The target is a DUF3109 family protein from Bacteroidota: MFEIHDILISDDLYERKFLCDLNSCKGACCVEGDSGAPLEEEECSKLEEIFSDVRPYMRPEGIKAVQEQGVFVVDSDNDLVTPLVNNRECAYVYFAKDGGTRCAIESAYKEGKIDWKKPISCELFPVRVTEYPTFTAVNVQFLDICESACSLGKALEIPVYKFLKDPLIKRFGKEWYTEMEKIAGG

The starting design is a 69-residue minibinder: NEVERAVEEIFEELSREGEELGLSPETMEKLRKQLRKARKRTRRMGPAERLRNIYFDLAFAVEALAQRQ

Here is the predicted structure of the unmutated complex.
């Protein structure tokens, strides 16, 4: 574990390497989890603003979940999260013909309909960020389903911190990321 | 249920360690919240994967808190 200012960082961000394209399994958390994706307050306001542009990419079940619960919900721990379909998958998920999971928000972004890619917690997956009163903890969550989704024909040896460079810069800034590279490398 | 009992034992041990470290009530409540989140997030995992995820999340948090002392 190493520290940059008040951010304590797991060595797994440097030491854990992906054997396959993690993008193909990032949706596993959205399908298998029983809680919505964490949202910042600004992201809740963004979802309200852009929902009409995201709706065309959503499944009917997801649209219904949003109509019944809102574009975001406050859970039993007073956290802001995305709504779920029948307490399982995220309301914004859909399933591509190739069997892959997709985010309707990200699809709208990629087609130029909106200027926001998706919640930062989703961009950071499998990195989890936890705020404590005096510091921030940055850890890597490992899911067996992500390992089983990788095939033997696709070997990528990219450390987590490099694979997630863009969302880490979005969350913590470029100067922080540069210092993280120096400490992880040294 | 063996998984739920094991989760409760993990929380009890971490709470005792938190008290020994002198963690504030606010920090202890944050740890409790992280356990609740981890239990909910892992509910559909198999027993071994679930316990591994809960243990590693909370063990990392306790290690970070100890380092900041």
């Amino acid at each position: 574990m190493f520290e940059i200012h008040d951010i304590l960082i797991s060595d797994d961000l440097y030491e854990r390497k992906f054997l396959c394209d993690l993008n193909s399994c990032k949706g596993a958390c959205c399908v298998e989890g029983d809680s919505g994706a964490p949202l910042e307050e600004e992201e809740c306001s963004k979802l309200e603003e852009i929902f009409s542009d995201v709706r065309p990419y959503m499944r009917p079940e997801g649209i219904k979940a949003v109509q019944e619960q809102g574009v975001f919900v406050v859970d039993s721990d007073n956290d802001l999260v995305t709504p779920l379909v029948n307490n399982r998958e995220c309301a914004y998920v859909y399933f591509a013909k190739d069997g892959g999971t997709r985010c309707a928000i990200e699809s709208a972004y990629k087609e130029g309909k909106i200027d926001w890619k998706k919640p930062i917690s989703c961009e950071l997956f499998p990195v989890r960020v936890t705020e404590y009163p005096t510091f921030t903890a940055v850890n890597v969550q490992f899911l067996d389903i992500c390992e089983s989704a990788c095939s033997l024909g696709k070997a990528l040896e990219i450390p987590v911190y490099k694979f997630l460079k863009d969302p880490l810069i979005k969350r913590f800034g470029k100067e922080w990321y540069t210092e993280m590279e120096k400490i992880a490398g040294g | 249920n063996e998984v739920e009992r094991a989760v409760e034992e993990i929380f009890e041990e971490l709470s005792r360690e938190g008290e020994e470290l002198g963690l504030s009530p606010e920090t202890m409540e944050k740890l409790r919240k992280q356990l609740r989140k981890a239990r909910k997030r892992t509910r559909r995992m198999g027993p071994a994967e679930r316990l591994r995820n809960i243990y590693f999340d909370l063990a990392f948090a306790v290690e970070a808190l100890a380092q900041r002392q």

Binder helix 2 and the loop after it face an acidic patch formed by target Asp34, Asp75, Asp77 and Asp79. Helix 3 runs from target Asp144 and Phe142, past Arg128, to a largely nonpolar surface of Met1, Leu8, Tyr132, Phe135 and Ala137, bordered by Glu3 and Asp6.

All structures and outcomes here are computed, not measured in an experiment. Each mutant is made from and compared with the working design, the best sequence so far.

## Mutant 1

What happens when R41Q in helix 2 is combined with A64L in helix 3?

Result: Predicted affinity decreases, and the starting design stays. Binder Arg41 lies against target Arg128 despite their like charges, whereas Gln41 only grazes that area. Leu64 keeps alanine's contacts with target Met1, Leu8 and Phe135 and adds Ala137, but binder Phe60 loses target Ile9. Either lost packing at 41 or crowding at 64 could be responsible.

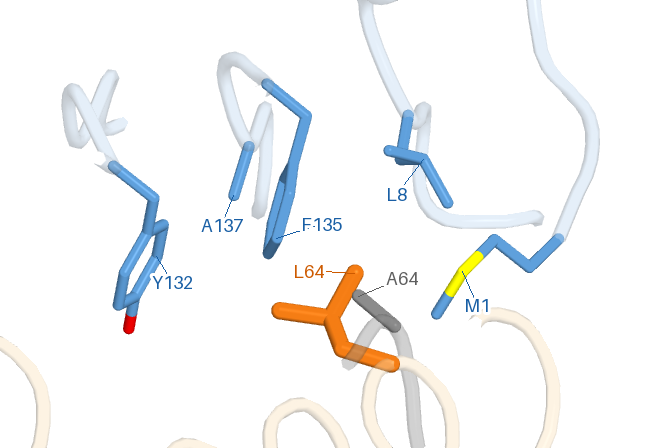
A64L among target Met1, Leu8, Phe135 and Ala137, with the old side chain gray, the new one orange and target residues blue. The close-ups each come from a single predicted structure, whose polar contacts are dashed; the discussion ignores those that don't recur across predictions.

## Mutant 2

How does the design respond to R36F in helix 2 and R68A in helix 3?

Result: The calculation strongly disfavors the pair, which is dropped. Binder Arg36 forms a salt bridge with target Asp77, while Arg68 bridges to target Glu3 and Asp6 and rests on Leu8 and Phe135. The mutant cannot be placed reliably, plausibly because neither new side chain can pair with those acids.

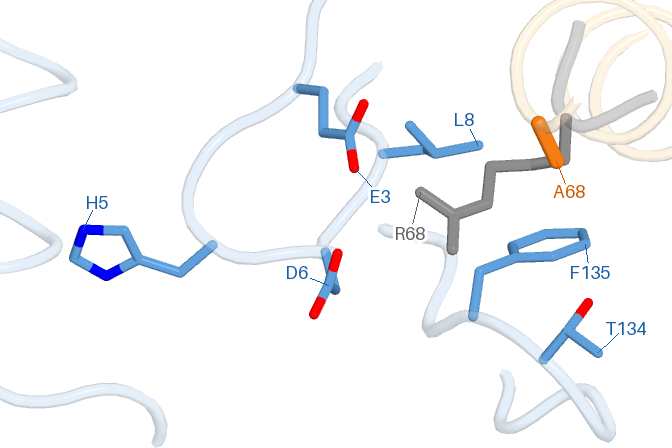
R68A with target Glu3, Asp6, Leu8 and Phe135.

## Mutant 3

What follows from R43N in the loop and Q67Y in helix 3?

Result: There is a predicted gain, and both replacements are kept. Asn43 trades arginine's salt bridge with target Asp34 for a hydrogen bond and packing. Where Gln67 touches only target Met1, Tyr67 also covers Glu3 and Leu8, and binder Lys40 gains a salt bridge to target Asp75. The broader ring and the loop's new contacts may both help.

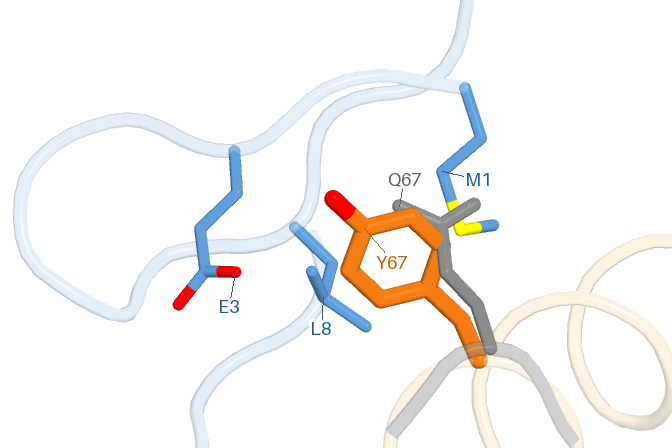
Q67Y beside target Met1, Glu3 and Leu8.

## Mutant 4

How do G18A in helix 1 and A64V in helix 3 fare?

Result: Predicted affinity increases, making this the working design. Val64 adds target Leu8 and Ala137 to alanine's current contacts, Met1 and Phe135. Leucine reaches the same residues in mutant 1, so the smaller valine may fit better, though the accompanying replacements differ. Position 18 has no stable target contact either way, but alanine could steady its helix.

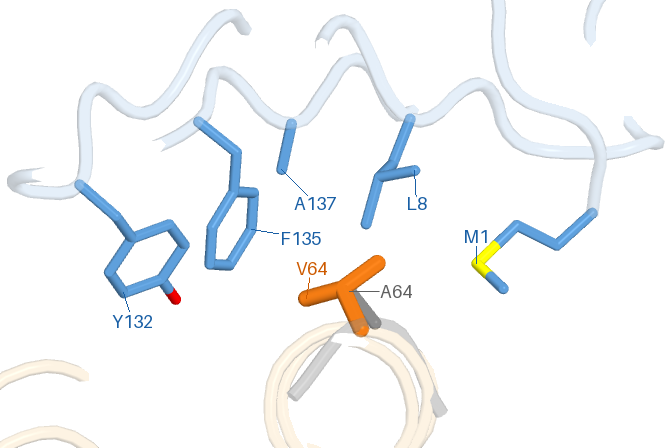
A64V among target Met1, Leu8, Phe135 and Ala137.

## Mutant 5

What is the effect of R39K in helix 2 with D57T in helix 3?

Result: The prediction is essentially unchanged, so neither is adopted. Position 39 makes no lasting target contact with either side chain. Thr57 gives up aspartate's salt bridge to target Arg128 and only brushes Asn139, suggesting that this bridge is dispensable.

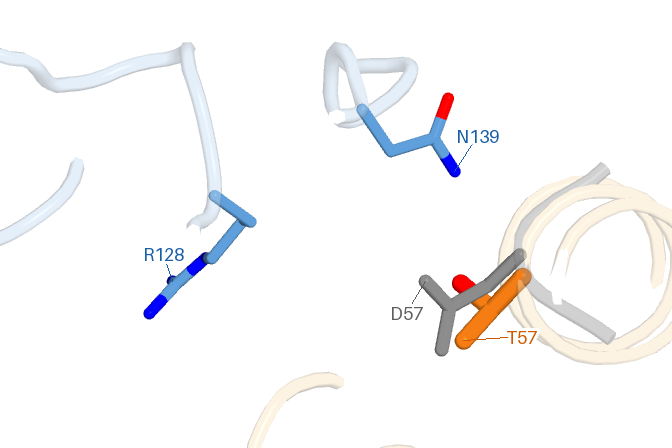
D57T near target Arg128 and Asn139.

## Mutant 6

What do K33N in helix 2 and L65I in helix 3 do together?

Result: They bring a predicted loss and are discarded. Neither Lys33 nor Asn33 holds a target contact, and Ile65 meets target Tyr132 as leucine does. Elsewhere, binder Lys37 loses its packing with target Asp77, and Arg41 its hydrogen bond to target Gln141. The contacts at the replaced positions do not explain the loss.

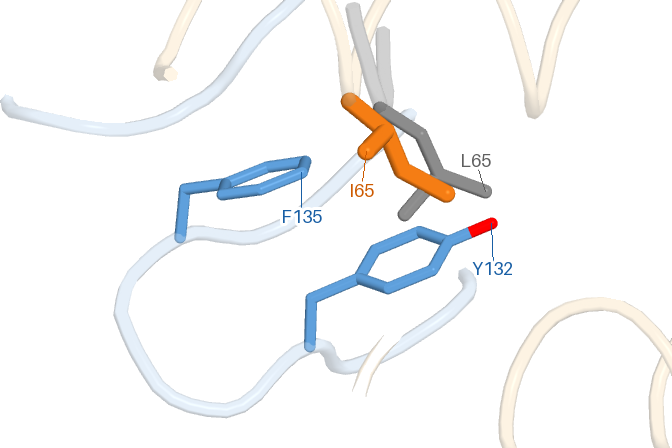
L65I beside target Tyr132 and Phe135.

## Mutant 7

How does Q34I in helix 2 combine with A61F in helix 3?

Result: Predicted affinity decreases sharply, and the working design stands. Binder Gln34 lightly touches target Arg128, Thr130 and Tyr132, while Ile34 grazes only Tyr132. Phe61 packs against that same tyrosine, which alanine hardly reaches. The ring may crowd this spot, or isoleucine may poorly suit a partly polar site.

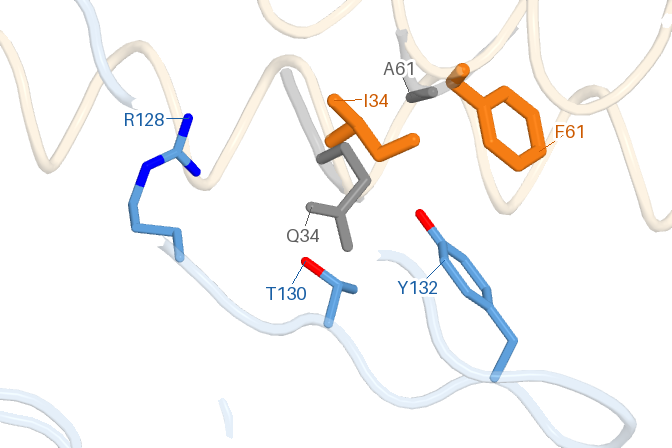
Q34I and A61F with target Arg128, Thr130 and Tyr132.

## Mutant 8

What if both interface helices receive a tyrosine, through K40Y and D57Y?

Result: The predicted loss is large, and neither is kept. Binder Lys40 lies against target Asp34, and Asp57 pairs with target Arg128, but the mutant has no dependable modelled position. Since mutant 5 tolerates losing that bridge, ring bulk or the missing positive charge at 40 is the likelier cause.

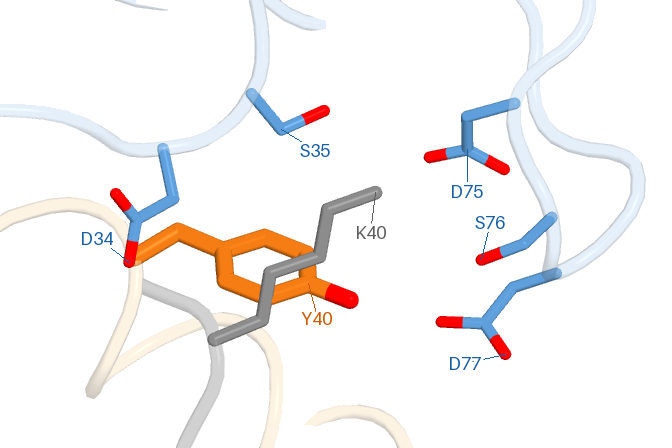
K40Y with target Asp34, Ser35, Asp75 and Asp77.

## Mutant 9

What comes of R44E in the loop and F60Y in helix 3?

Result: The calculation disfavors this mutant, so it is set aside. Binder Arg44 bridges to target Asp34 and hydrogen-bonds to the backbone of Gly33, Asn87 and Arg88. Glu44 merely rests on target Glu32 and Gly33, bringing negative charge to an acidic loop. Tyr60 gains hydrogen bonds to the target backbone at Leu8, Ser10 and Val138, but loses phenylalanine's packing with Ile9 and Ala137. Either exchange could be costly.

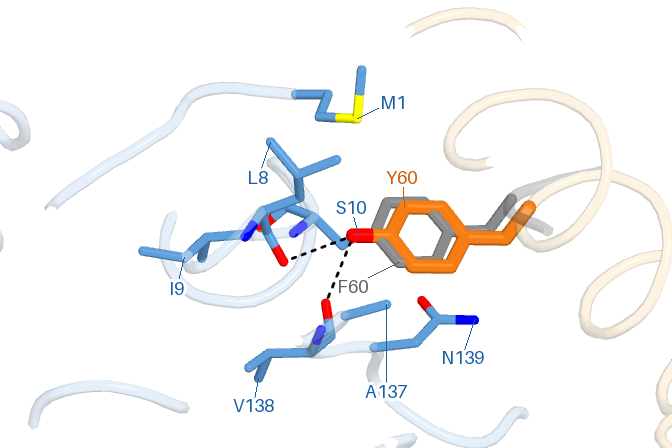
F60Y among target Leu8, Ile9, Ser10, Ala137 and Val138.

## Mutant 10

How does the design take K30E in helix 2 and F56D in helix 3?

Result: The pair is favored by the calculation and enters the working design. Glu30 settles against target Tyr132, which lysine only skims. Asp56 largely gives up phenylalanine's contact with target Phe142. Meanwhile binder Val64, Leu65 and Tyr67 gain packing with target Tyr132, Phe135 and Glu3, respectively. Better seating of helix 3 may explain the gain, but neither replacement can be credited alone.

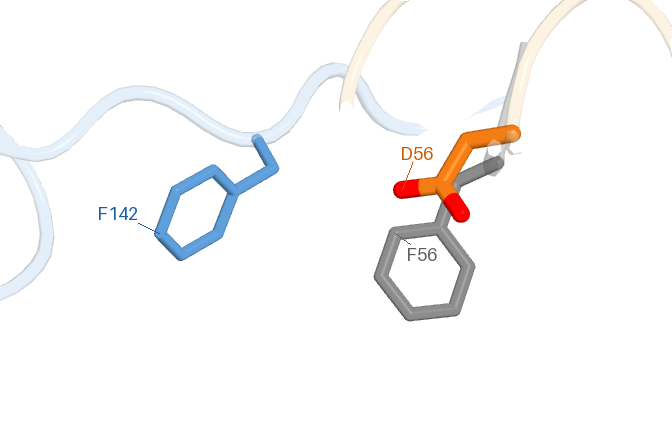
F56D beside target Phe142.

## Mutant 11

What happens with E49D and L65Y, near opposite ends of helix 3?

Result: Predicted affinity holds about level, and the working design is retained. Like glutamate, Asp49 hydrogen-bonds to the backbone of target Asp144 despite the like charge. Tyr65 covers target Tyr132 and Phe135 as leucine does. Preserving these contacts probably accounts for the tolerance.

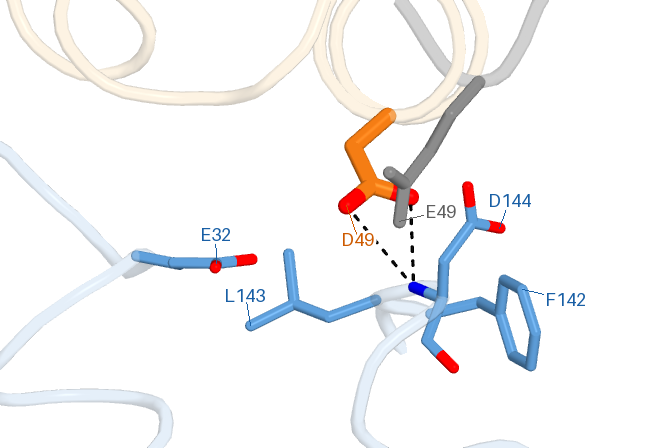
E49D near target Glu32, Leu143 and Asp144.

## Mutant 12

What do the longer side chains of K40R in helix 2 and N53Q in helix 3 bring?

Result: The calculation has no clear preference, so neither is carried forward. Arg40 preserves lysine's salt bridges to target Asp75 and Asp77 and adds a hydrogen bond to Ser76. Gln53 retains asparagine's bond to the backbone of target Phe142 and also bonds to Gln141. Extra hydrogen bonds may add little when they replace bonds to water.

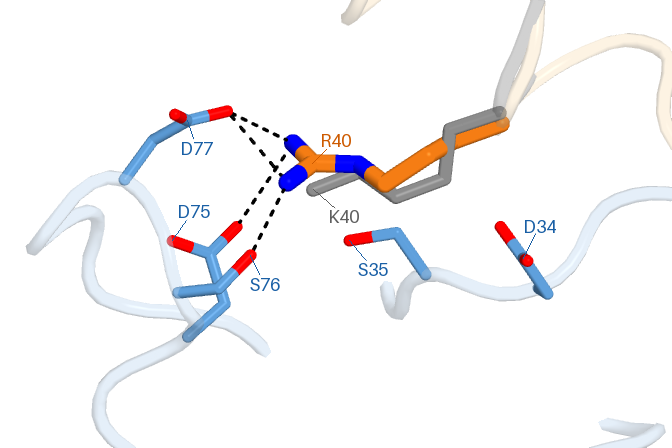
K40R among target Asp34, Asp75, Ser76 and Asp77.

## Mutant 13

How do R44V in the loop and E63D in helix 3 affect the design?

Result: A large predicted loss rules them out. Val44 barely reaches target Val31 and has none of arginine's bonds to Asp34, Gly33 and Asn87. The shorter Asp63 retains little of glutamate's packing with target Met1. Together with mutant 9, this points toward a need for binder Arg44, although neither mutant isolates it.

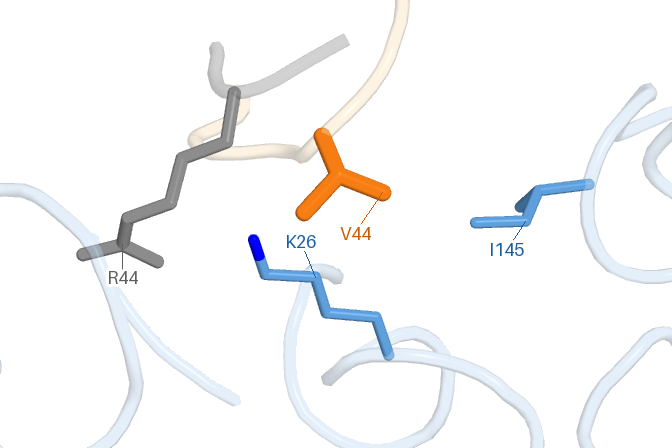
R44V with target Lys26 and Ile145, the old binder superimposed on the new pose.

## Mutant 14

What if lysine enters helices 2 and 3, through R36K and A61K?

Result: Predicted affinity decreases, and both are dropped. Lys36 maintains arginine's salt bridge to target Asp77. In place of alanine's faint contact with target Tyr132, Lys61 presses on target Thr130 and brings its charge near Arg128. Repulsion or bulk at 61 seems the likelier problem, and bulk would also fit mutant 7.

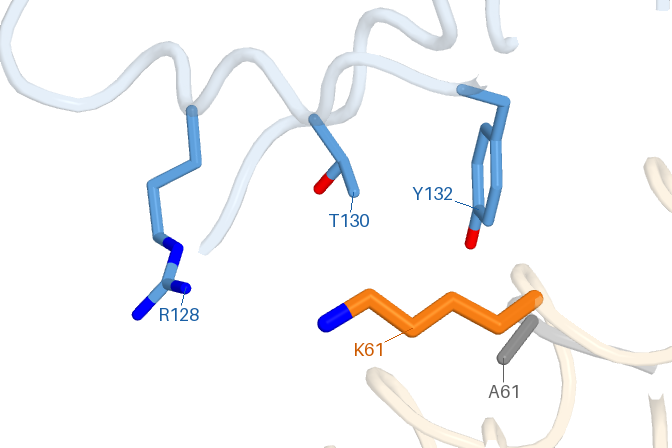
A61K near target Arg128, Thr130 and Tyr132.

## Mutant 15

What is the outcome of E49Q with F60V, both in helix 3?

Result: This mutant is heavily disfavored by the calculation and is not kept. Binder Phe60 spans target Ser10, Ala137, Val138 and Asn139, and Glu49 bonds to the backbone of target Asp144. No trustworthy arrangement emerges for the mutant. Valine is probably too small to stand in for the ring, though Gln49 may contribute.

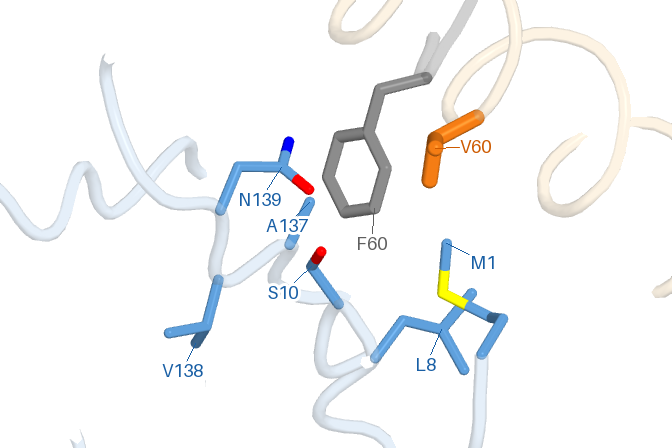
F60V with target Ser10, Ala137, Val138 and Asn139.

## Mutant 16

How do K37H in helix 2 and D57Q in helix 3 compare with the working design?

Result: Predicted affinity is about the same, so nothing is adopted. Binder Lys37 and Asp57 form salt bridges with target Asp79 and Arg128, respectively, while their replacements make only glancing contacts. As in mutant 5, a modelled salt bridge need not contribute much.

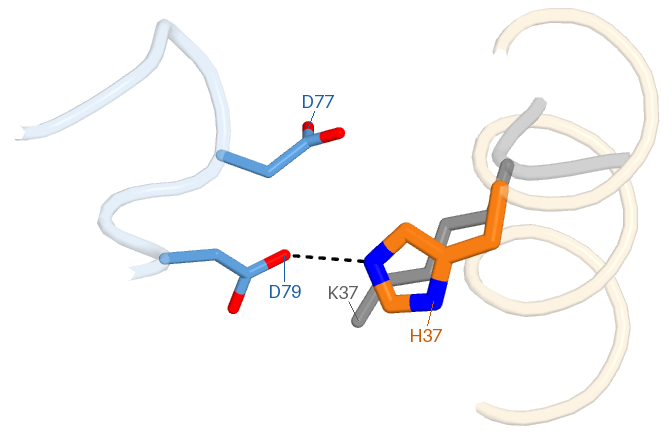
K37H beside target Asp77 and Asp79.

## Mutant 17

What happens when R36K in helix 2 accompanies E49R in helix 3?

Result: Predicted affinity falls steeply, and the pair is rejected. Arg49 exchanges glutamate's bond to the backbone of target Asp144 for salt bridges with target Glu32 and Asp144. However, the binder shifts: position 36 loses target Asp77, and Lys40 loses its backbone bond to target Asp34. Because Lys36 keeps its bridge in mutant 14, Arg49 more likely drives the shift.

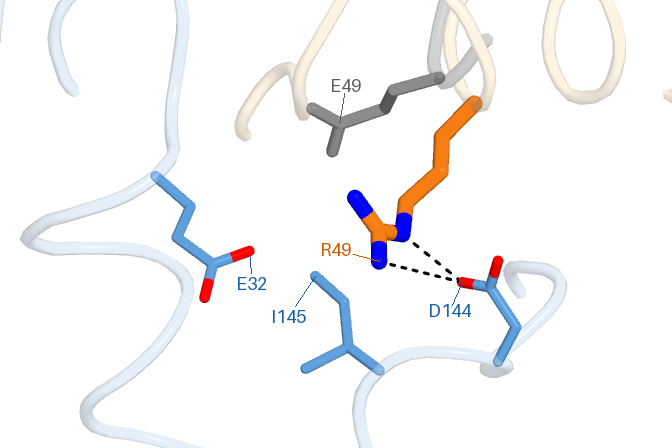
E49R with target Glu32, Asp144 and Ile145, the old binder superimposed on the new pose.

## Mutant 18

What follows from M45I in the loop and R68Y in helix 3?

Result: The outcome is a predicted loss, leaving the working design in place. Ile45 rests against target Glu32, which methionine only brushes. Tyr68 retains packing with target Leu8 and Phe135, but turns arginine's salt bridges to Glu3 and Asp6 into hydrogen bonds. Losing that positive charge is a plausible cause, consistent with mutant 2.

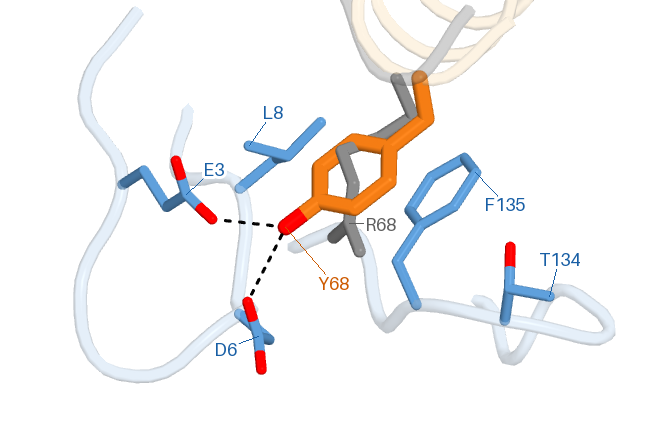
R68Y among target Glu3, Asp6, Leu8 and Phe135.

## What the target wants

The best design carries R43N, Q67Y, G18A, A64V, K30E and F56D, for a large predicted gain over the start: NEVERAVEEIFEELSREAEELGLSPETMEELRKQLRKARKRTNRMGPAERLRNIYDDLAFAVEVLAYRQ

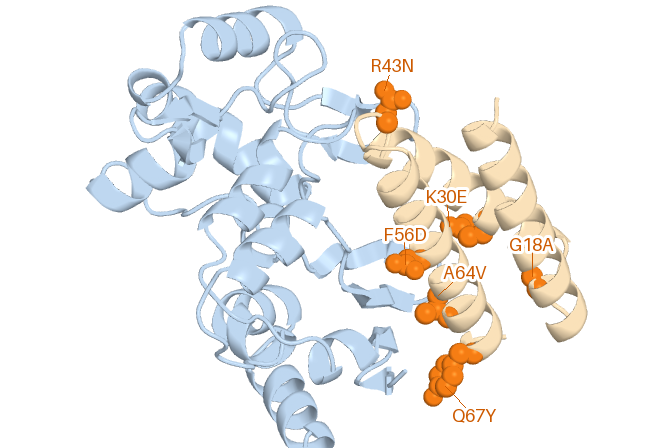
The final complex, with the target pale blue, the binder pale orange and side chains that differ from the start as orange spheres.

Because the replacements come in pairs, preferences at single positions are inferences. On binder helix 3, the predictions favor close nonpolar packing: phenylalanine at 60 against target Ala137 to Asn139, a compact valine at 64 among target Met1, Leu8 and Phe135, and tyrosine at 67 across target Met1, Glu3 and Leu8. They also favor a small residue at 61 and an arginine at 68 to pair with target Glu3 and Asp6.

At the target's acidic patch, the predictions favor a positive side chain at binder position 40, with asparagine at 43 and arginine at 44 engaging target Asp34. An acidic residue at 49 and an amide at 53 supply hydrogen bonds to the target backbone at Asp144 and Phe142. The salt bridges from binder positions 37 and 57 appear optional, position 56 needs no ring, and 65 accepts leucine or tyrosine.

The calculation disfavors mutants that remove binder Arg44 or Arg68, shrink Phe60 or add a hydroxyl to it, enlarge Ala61, put tyrosines at 40 and 57 together, or make position 49 positive. New local contacts appear to help only when the binder stays seated on both the acidic patch and the nonpolar surface.